Mutating a nanobody against a DUF551 protein

The target is a DUF551 domain-containing protein from Gammaproteobacteria.

Target sequence: MTTPETIQDIEIYAKNLKLADIRSWLESCFTSVETAQSGKVVHDLILDGNIPLMIVENAVGKAWTSIWFKSPHTPWSDDRECARSLQSFAGCRVRANAAPWSDGEDMDEWWQVTESGEESTVSWPNAG

Starting nanobody, numbered sequentially along the chain: QVQLVESGGGLVQPGGSLRLSCAASGSIFSLYDHGWYRQAPGKQRELVAHITSDGYTVYADSVKGRFTISRDNAKNTVYLQMNSLKPEDTAVYYCNEEPGKRSLIGLRLAEELASWGQGTQVTVSS

Modelled complex:
């Protein structure tokens, strides 16, 4: 059964990754990467002319950067696939929501791929 | 570098109308959520109306049916149409711009990263 509200965007969190490395990864995944606005910690980009992306540095403490694609038109089918792409490219730790959710009891549960590529489920207290 | 400038405030009699405008610069306006808040003397700032980047609106119970939030992405401007004004609507009105919310982390970020205007006074008195 197909529903229009599923997979509207992609949101991942990368640990200890610099903006320049995120941009390099995006350039490997998309044809054009344009910075539309860049502030101290919030950076708005447009990918391939029509895919909005918001990057927020220091999203959880100083170590985690939020990367939020506000479009269903990315090359990944879900957050985990996107997270794996970034980890493969940069060797960084990446977290995503543990989707698909079975119910609200798992809202603090996150999926993670480590710097070495190991995948697991972790509890992330700041998320809840 | 985000700047928000409110205008359209003033003195109006009860039952009257005002239209507030908030001109934004320094951001990609269409990607953000926007809102109007108000603060009366001695009171905490409270939400009046909110519009998400995809157009969903939320209103405080006290203004439903009288106030309308809207935006014009071509002009980078958010509006508050205020009808049937009452003395209790007297306050300084502030607009804000904030990142959208997807998760509980996003809710905290929106509060931390919101940009605010300087405010415009609305006074409703006979």
């Amino acid at each position: 059964m197909t529903t229009p509200e599923t997979i509207q965007d992609i949101e991942i969190y990368a640990k200890n990754l610099k903006l320049a490395d995120i941009r390099s990864w995006l350039e490997s995944c998309f044809t054009s990467v344009e910075t539309a606005q860049s502030g101290k910690v919030v950076h708005d980009l447009i990918l391939d002319g029509n895919i909005p992306l918001m990057i927020v540095e220091n999203a959880v403490g100083k170590a985690w950067t939020s990367i939020w694609f506000k479009s269903p038109h990315t090359p990944w089918s879900d957050d985990r696939e996107c997270a794996r792409s970034l980890q493969s490219f940069a060797g960084c730790r990446v977290r995503a929501n543990a989707a698909p959710w079975s119910d609200g009891e798992d809202m603090d549960e996150w999926w993670q791929v480590t710097e070495s590529g190991e995948e697991s489920t972790v509890s992330w207290p700041n998320a809840g | 570098q985000v700047q928000l400038v409110e205008s359209g405030g003033g003195l109006v009699q009860p039952g009257g109308s005002l239209r507030l405008s908030c001109a934004a610069s320094g951001s990609i306006f269409s990607l953000y959520d926007h809102g109007w808040y108000r603060q009366a003397p001695g009171k905490q700032r409270e939400l009046v109306a909110h519009i998400t980047s995809d157009g969903y609106t939320v209103y405080a119970d006290s203004v439903k049916g009288r106030f309308t939030i809207s935006r014009d992405n071509a002009k980078n401007t958010v509006y508050l149409q205020m009808n049937s004004l009452k003395p209790e609507d007297t306050a300084v009105y502030y607009c804000n711009e904030e990142p959208g919310k997807r998760s509980l982390i996003g809710l905290r970020l929106a509060e931390e990263l919101a940009s605010w205007g300087q405010g415009t006074q609305v006074t409703v008195s006979s």

All structures and binding outcomes here are computed, not measured.

Round 1 pairs L31F with L113E, after which the binder shows a predicted gain in affinity. In CDR1, F31 keeps the leucine's contacts with target P52 and K70 and adds packing on D44 and I46. In CDR3, E113 still touches target V42 but trades V56 for V41. Neither mutation can be credited alone, and both enter the baseline, the best design so far.

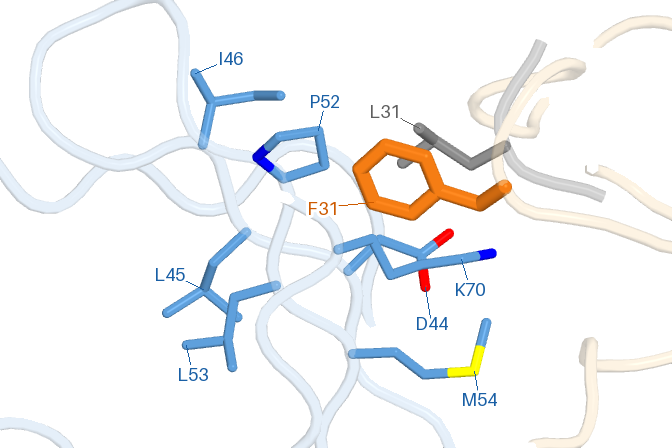
L31F near target D44, I46, P52 and K70, with the old side chain gray, the new one orange and target residues blue. Throughout, dashed lines are the polar contacts of just the one model drawn; the text counts only contacts that most of the models share.

Round 2 tries Y32K and R102H, and predicted binding drops sharply. Binder Y32 hydrogen-bonds to target D44 and packs against M54, while R102 in CDR3 forms salt bridges with target D9 and D79. The mutant cannot be placed reliably. Losing the aromatic ring could be responsible, as could giving two acids a shorter, mostly neutral histidine.

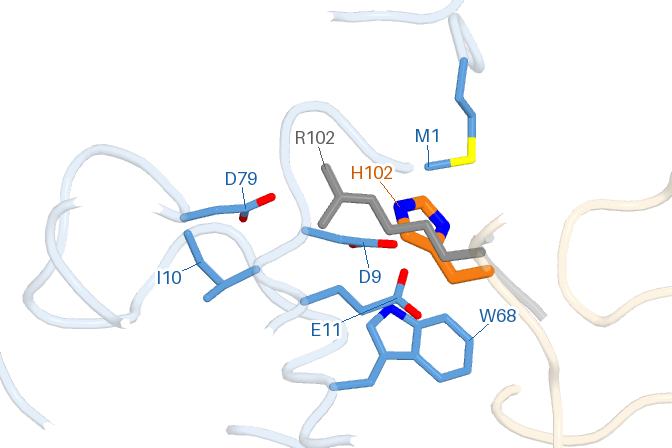
R102H near target D9, E11, W68 and D79.

In round 3, the F31N mutant should bind about as well as the baseline. The small, polar asparagine only grazes the target around P52 and K70, and binder I28 and P99 lose packing too. These losses do not explain the tie. F31 stays.

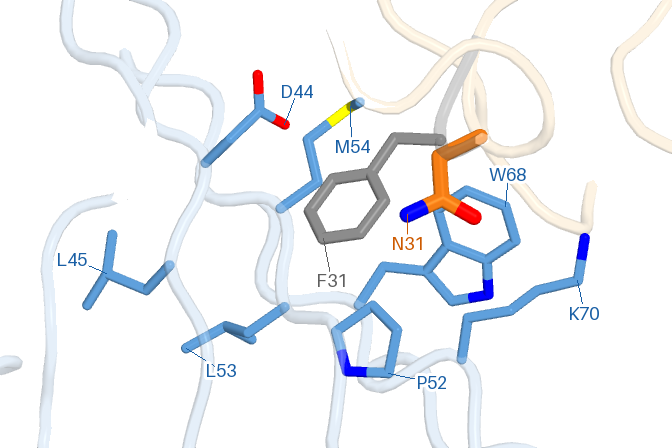
F31N near target D44, P52, M54 and K70.

Round 4 makes R108V in CDR3, with a predicted gain in affinity. The arginine only brushes the target's C-terminus and the valine only brushes A59, but the whole pose shifts. Binder I28 gains packing and a backbone hydrogen bond with target D44, and V2 meets Q37, while F31 and L109 give up contacts. The benefit may come from this repositioning. V108 is kept.

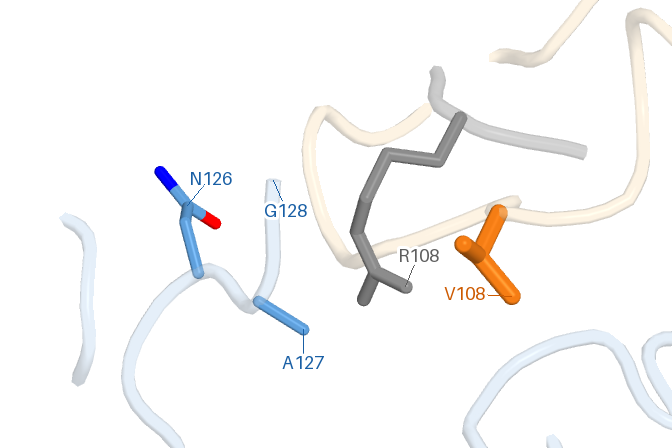
R108V near target N126, A127 and G128.

Round 5 applies the reversion F31L, and computed binding goes up. Both side chains pack against target P52, M54, W68 and K70, but leucine reaches D44 in place of L53. Binder S53 also gains a backbone hydrogen bond with K70. The smaller hydrophobe seems to suit the shifted pose, so an early choice can be worth retesting. L31 is adopted.

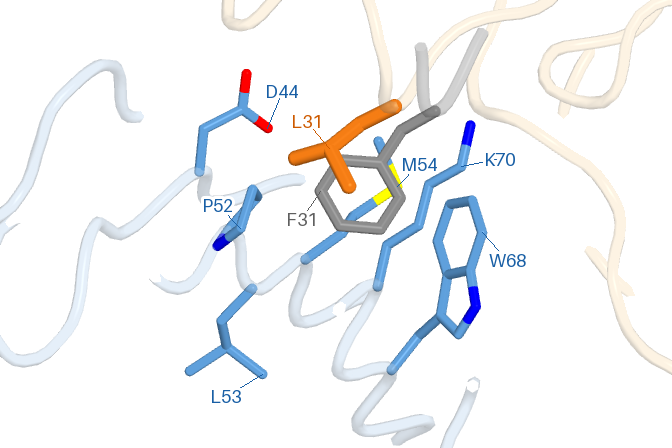
F31L near target D44, P52, M54, W68 and K70.

In round 6, the S30Y mutant should bind far less avidly than the baseline. Binder S30 makes a backbone hydrogen bond with target K70, whereas the mutant finds no dependable pose. A bulky ring may be hard to fit where CDR1 lies so close to the target. S30 stays.

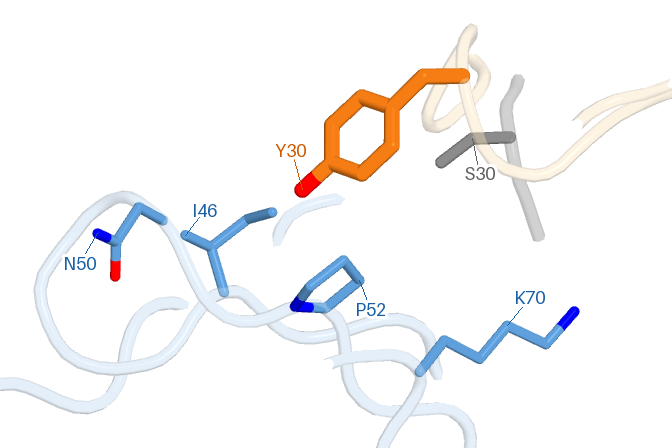
S30Y near target I46, P52 and K70.

Round 7 combines S27H, S30W, S103N and L109S, for a large predicted loss in affinity. H27 packs on target Q37, and W30 meets P52 while retaining the K70 bond. In CDR3, however, N103 loses the serine's backbone hydrogen bond with target E11, S109 makes no lasting contact, and I105 leaves target W110 and W124. The loosened CDR3 is a plausible cause, though no single mutation can be blamed. All four are discarded.

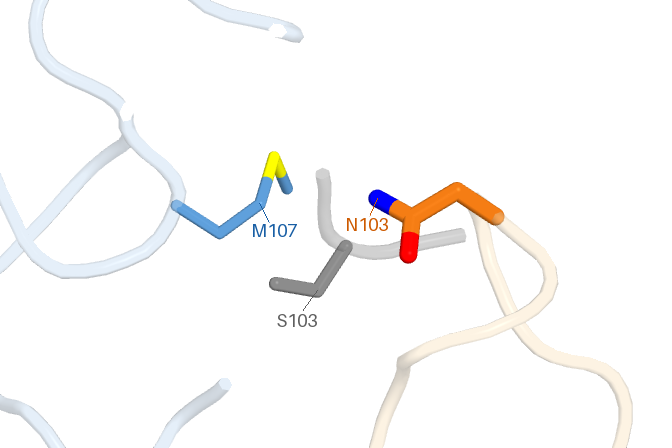
S103N with target M107, the old binder overlaid on the new pose.

With L31I and S53N in round 8, modelled binding falls steeply. Binder L31 lies against the target's P52, M54 and W68 patch, and S53 in CDR2 has its backbone bond with K70. No convincing pose emerges for the mutant. Isoleucine's branch near the backbone or asparagine's extra bulk could disturb this region, so the baseline stands.

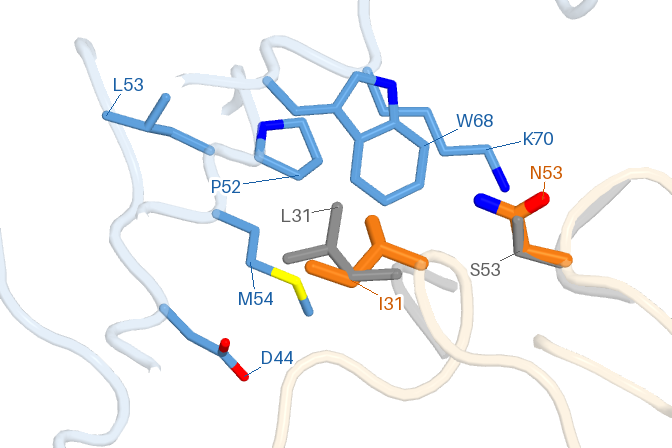
L31I and S53N overlaid on the earlier pose, near target P52, M54, W68 and K70.

Round 9 brings D54Y, K101G, S103L and G106R, and the mutant should bind more avidly than the baseline. Binder D54 forms a salt bridge with target K70 but sits near the like-charged D9. Tyrosine removes that repulsion, hydrogen-bonds to D9 and W68, and packs on all three. L103 preserves the backbone bond with target E11 and adds packing on E11, N97 and W110. G101 and R106 make only glancing contact. All four carry forward, with the credit unresolved.

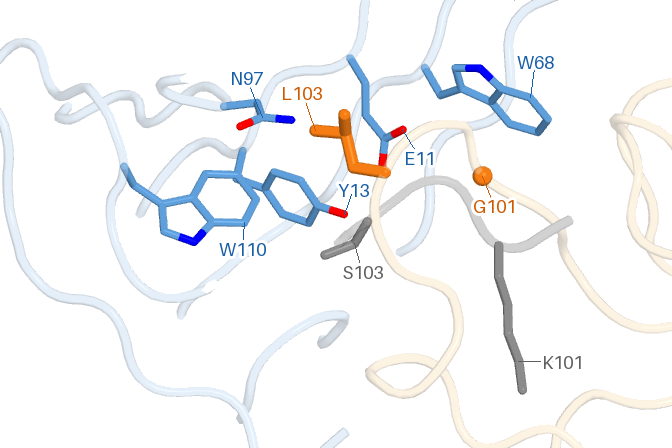
S103L and K101G near target E11, W68, N97 and W110.

After L107F in round 10, predicted affinity is about level with the baseline. The CDR3 leucine rests on target N126, while the phenylalanine only skims S66. Binder R102 gains a salt bridge with target D9, but Y54 loses its hydrogen bond to W68 and L104 leaves M107. The changes may offset each other, and L107 remains.

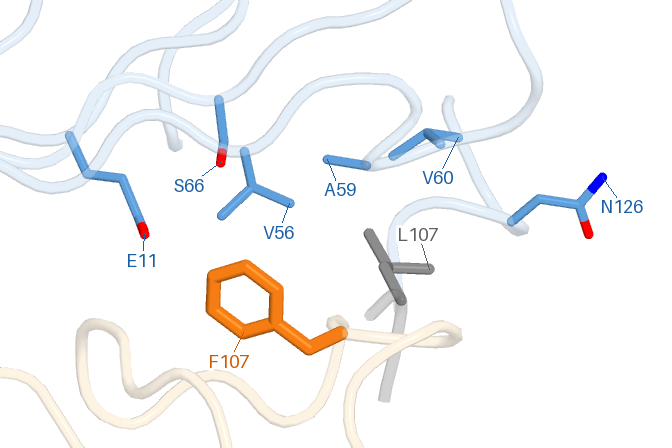
L107F near target S66 and N126.

Round 11 tests S53Q, and computed binding goes down heavily. Glutamine packs on target W68 and hydrogen-bonds to K70, and a few contacts appear elsewhere, but binder I28 loses its hold on target A36 and D44. The longer side chain may pull CDR1 out of place, which would also fit round 8. S53 stays.

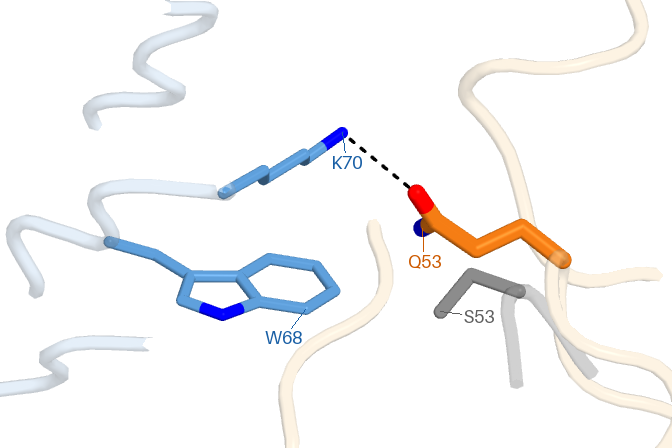
S53Q near target W68 and K70.

In round 12, the I28K mutant should bind much more weakly than the baseline. Binder I28 nestles against target A36, D44 and I46, with a backbone hydrogen bond to D44. With lysine, the pose becomes uncertain. Despite the nearby acid, this site probably calls for a compact hydrophobe, and I28 is retained.

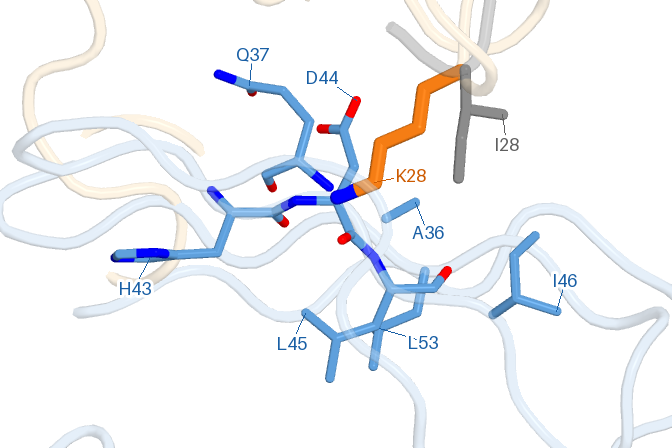
I28K overlaid on the earlier pose, near target A36, D44 and I46.

Round 13 pairs S27R with L107G, giving a predicted gain in affinity. Where binder S27 scarcely reaches target D44, arginine forms a salt bridge with it, hydrogen-bonds to the V42 backbone and packs on Q37. G107 gives up the contact with target N126, while binder R106 gains a salt bridge with E11 and L109 regains A59. Arginine's reach and glycine's flexibility could each contribute. Both join the baseline.

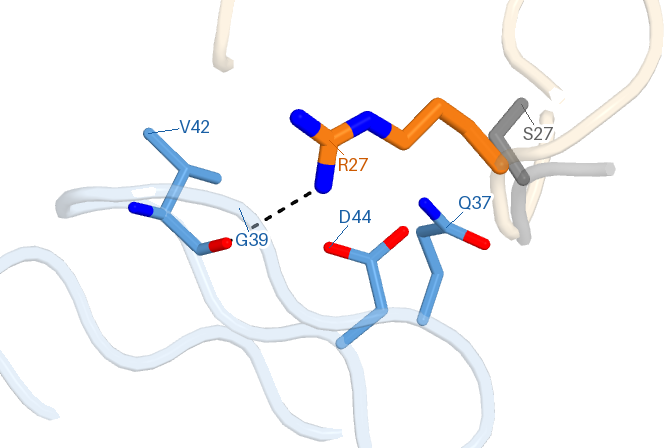
S27R near target Q37, V42 and D44.

With I105L in CDR3, round 14 leaves modelled binding essentially unchanged. Leucine packs on target Y13, V60, W110 and W124 just as isoleucine does, and adds N126. This largely aromatic pocket appears to accept either shape. I105 stays.

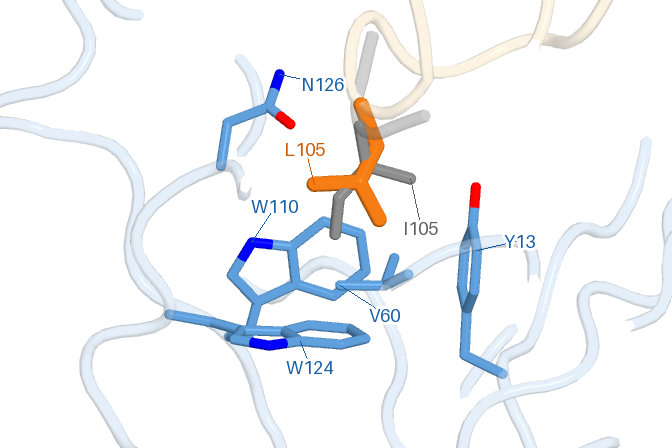
I105L near target Y13, V60, W110 and W124.

In round 15, the Y54A mutant should bind less avidly than the baseline. Alanine loses the tyrosine's hydrogen bonds and packing around target D9, W68 and K70, although binder R102 gains a salt bridge with D9. Alanine also avoids the original charge repulsion, so the tyrosine's own contacts seem to matter. Y54 is kept.

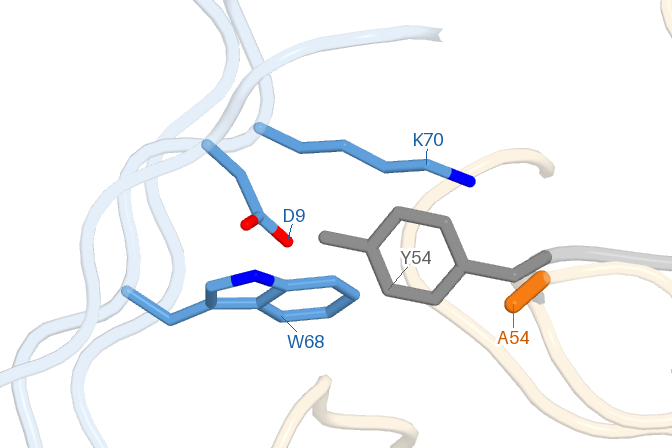
Y54A near target D9, W68 and K70.

The best design overall comes from round 13. It has a confidently modelled interface and is predicted to bind far better than the start, carrying S27R, D54Y, K101G, S103L, G106R, L107G, R108V and L113E.

Final nanobody: QVQLVESGGGLVQPGGSLRLSCAASGRIFSLYDHGWYRQAPGKQRELVAHITSYGYTVYADSVKGRFTISRDNAKNTVYLQMNSLKPEDTAVYYCNEEPGGRLLIRGVLAEEEASWGQGTQVTVSS

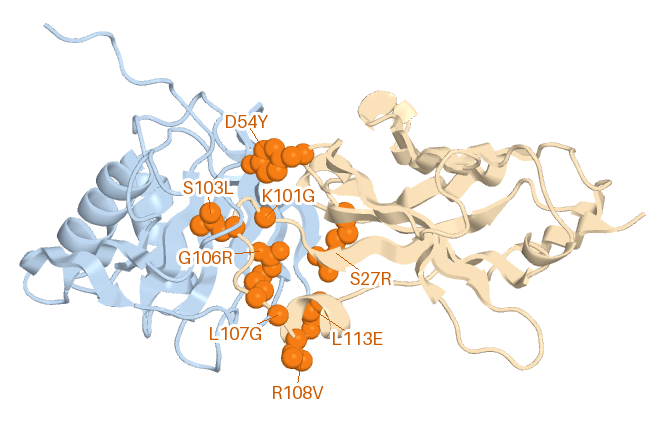
The final complex, with the target pale blue, the binder pale orange and side chains that differ from the start as orange spheres.

Against this target, the predictions favor hydrophobic anchors flanked by well-placed polar groups. In CDR1, that means I28 against target A36 and I46, L31 on the P52, M54 and W68 patch, and R27 and Y32 engaging D44. In CDR2, they favor Y54 spanning target D9, W68 and K70. In CDR3, they favor isoleucine or leucine at 105 among target Y13, W110 and W124. The best design supports this with L103 on target W110, L109 on V56 and A59, and arginines at 102 and 106 facing the acids D79 and E11.

The predictions argue against enlarging binder S30 or S53 beside target K70, putting lysine at 28, trimming Y54 to alanine, or replacing Y32 and R102 together. They also caution against a new local contact that comes at the cost of an anchor elsewhere.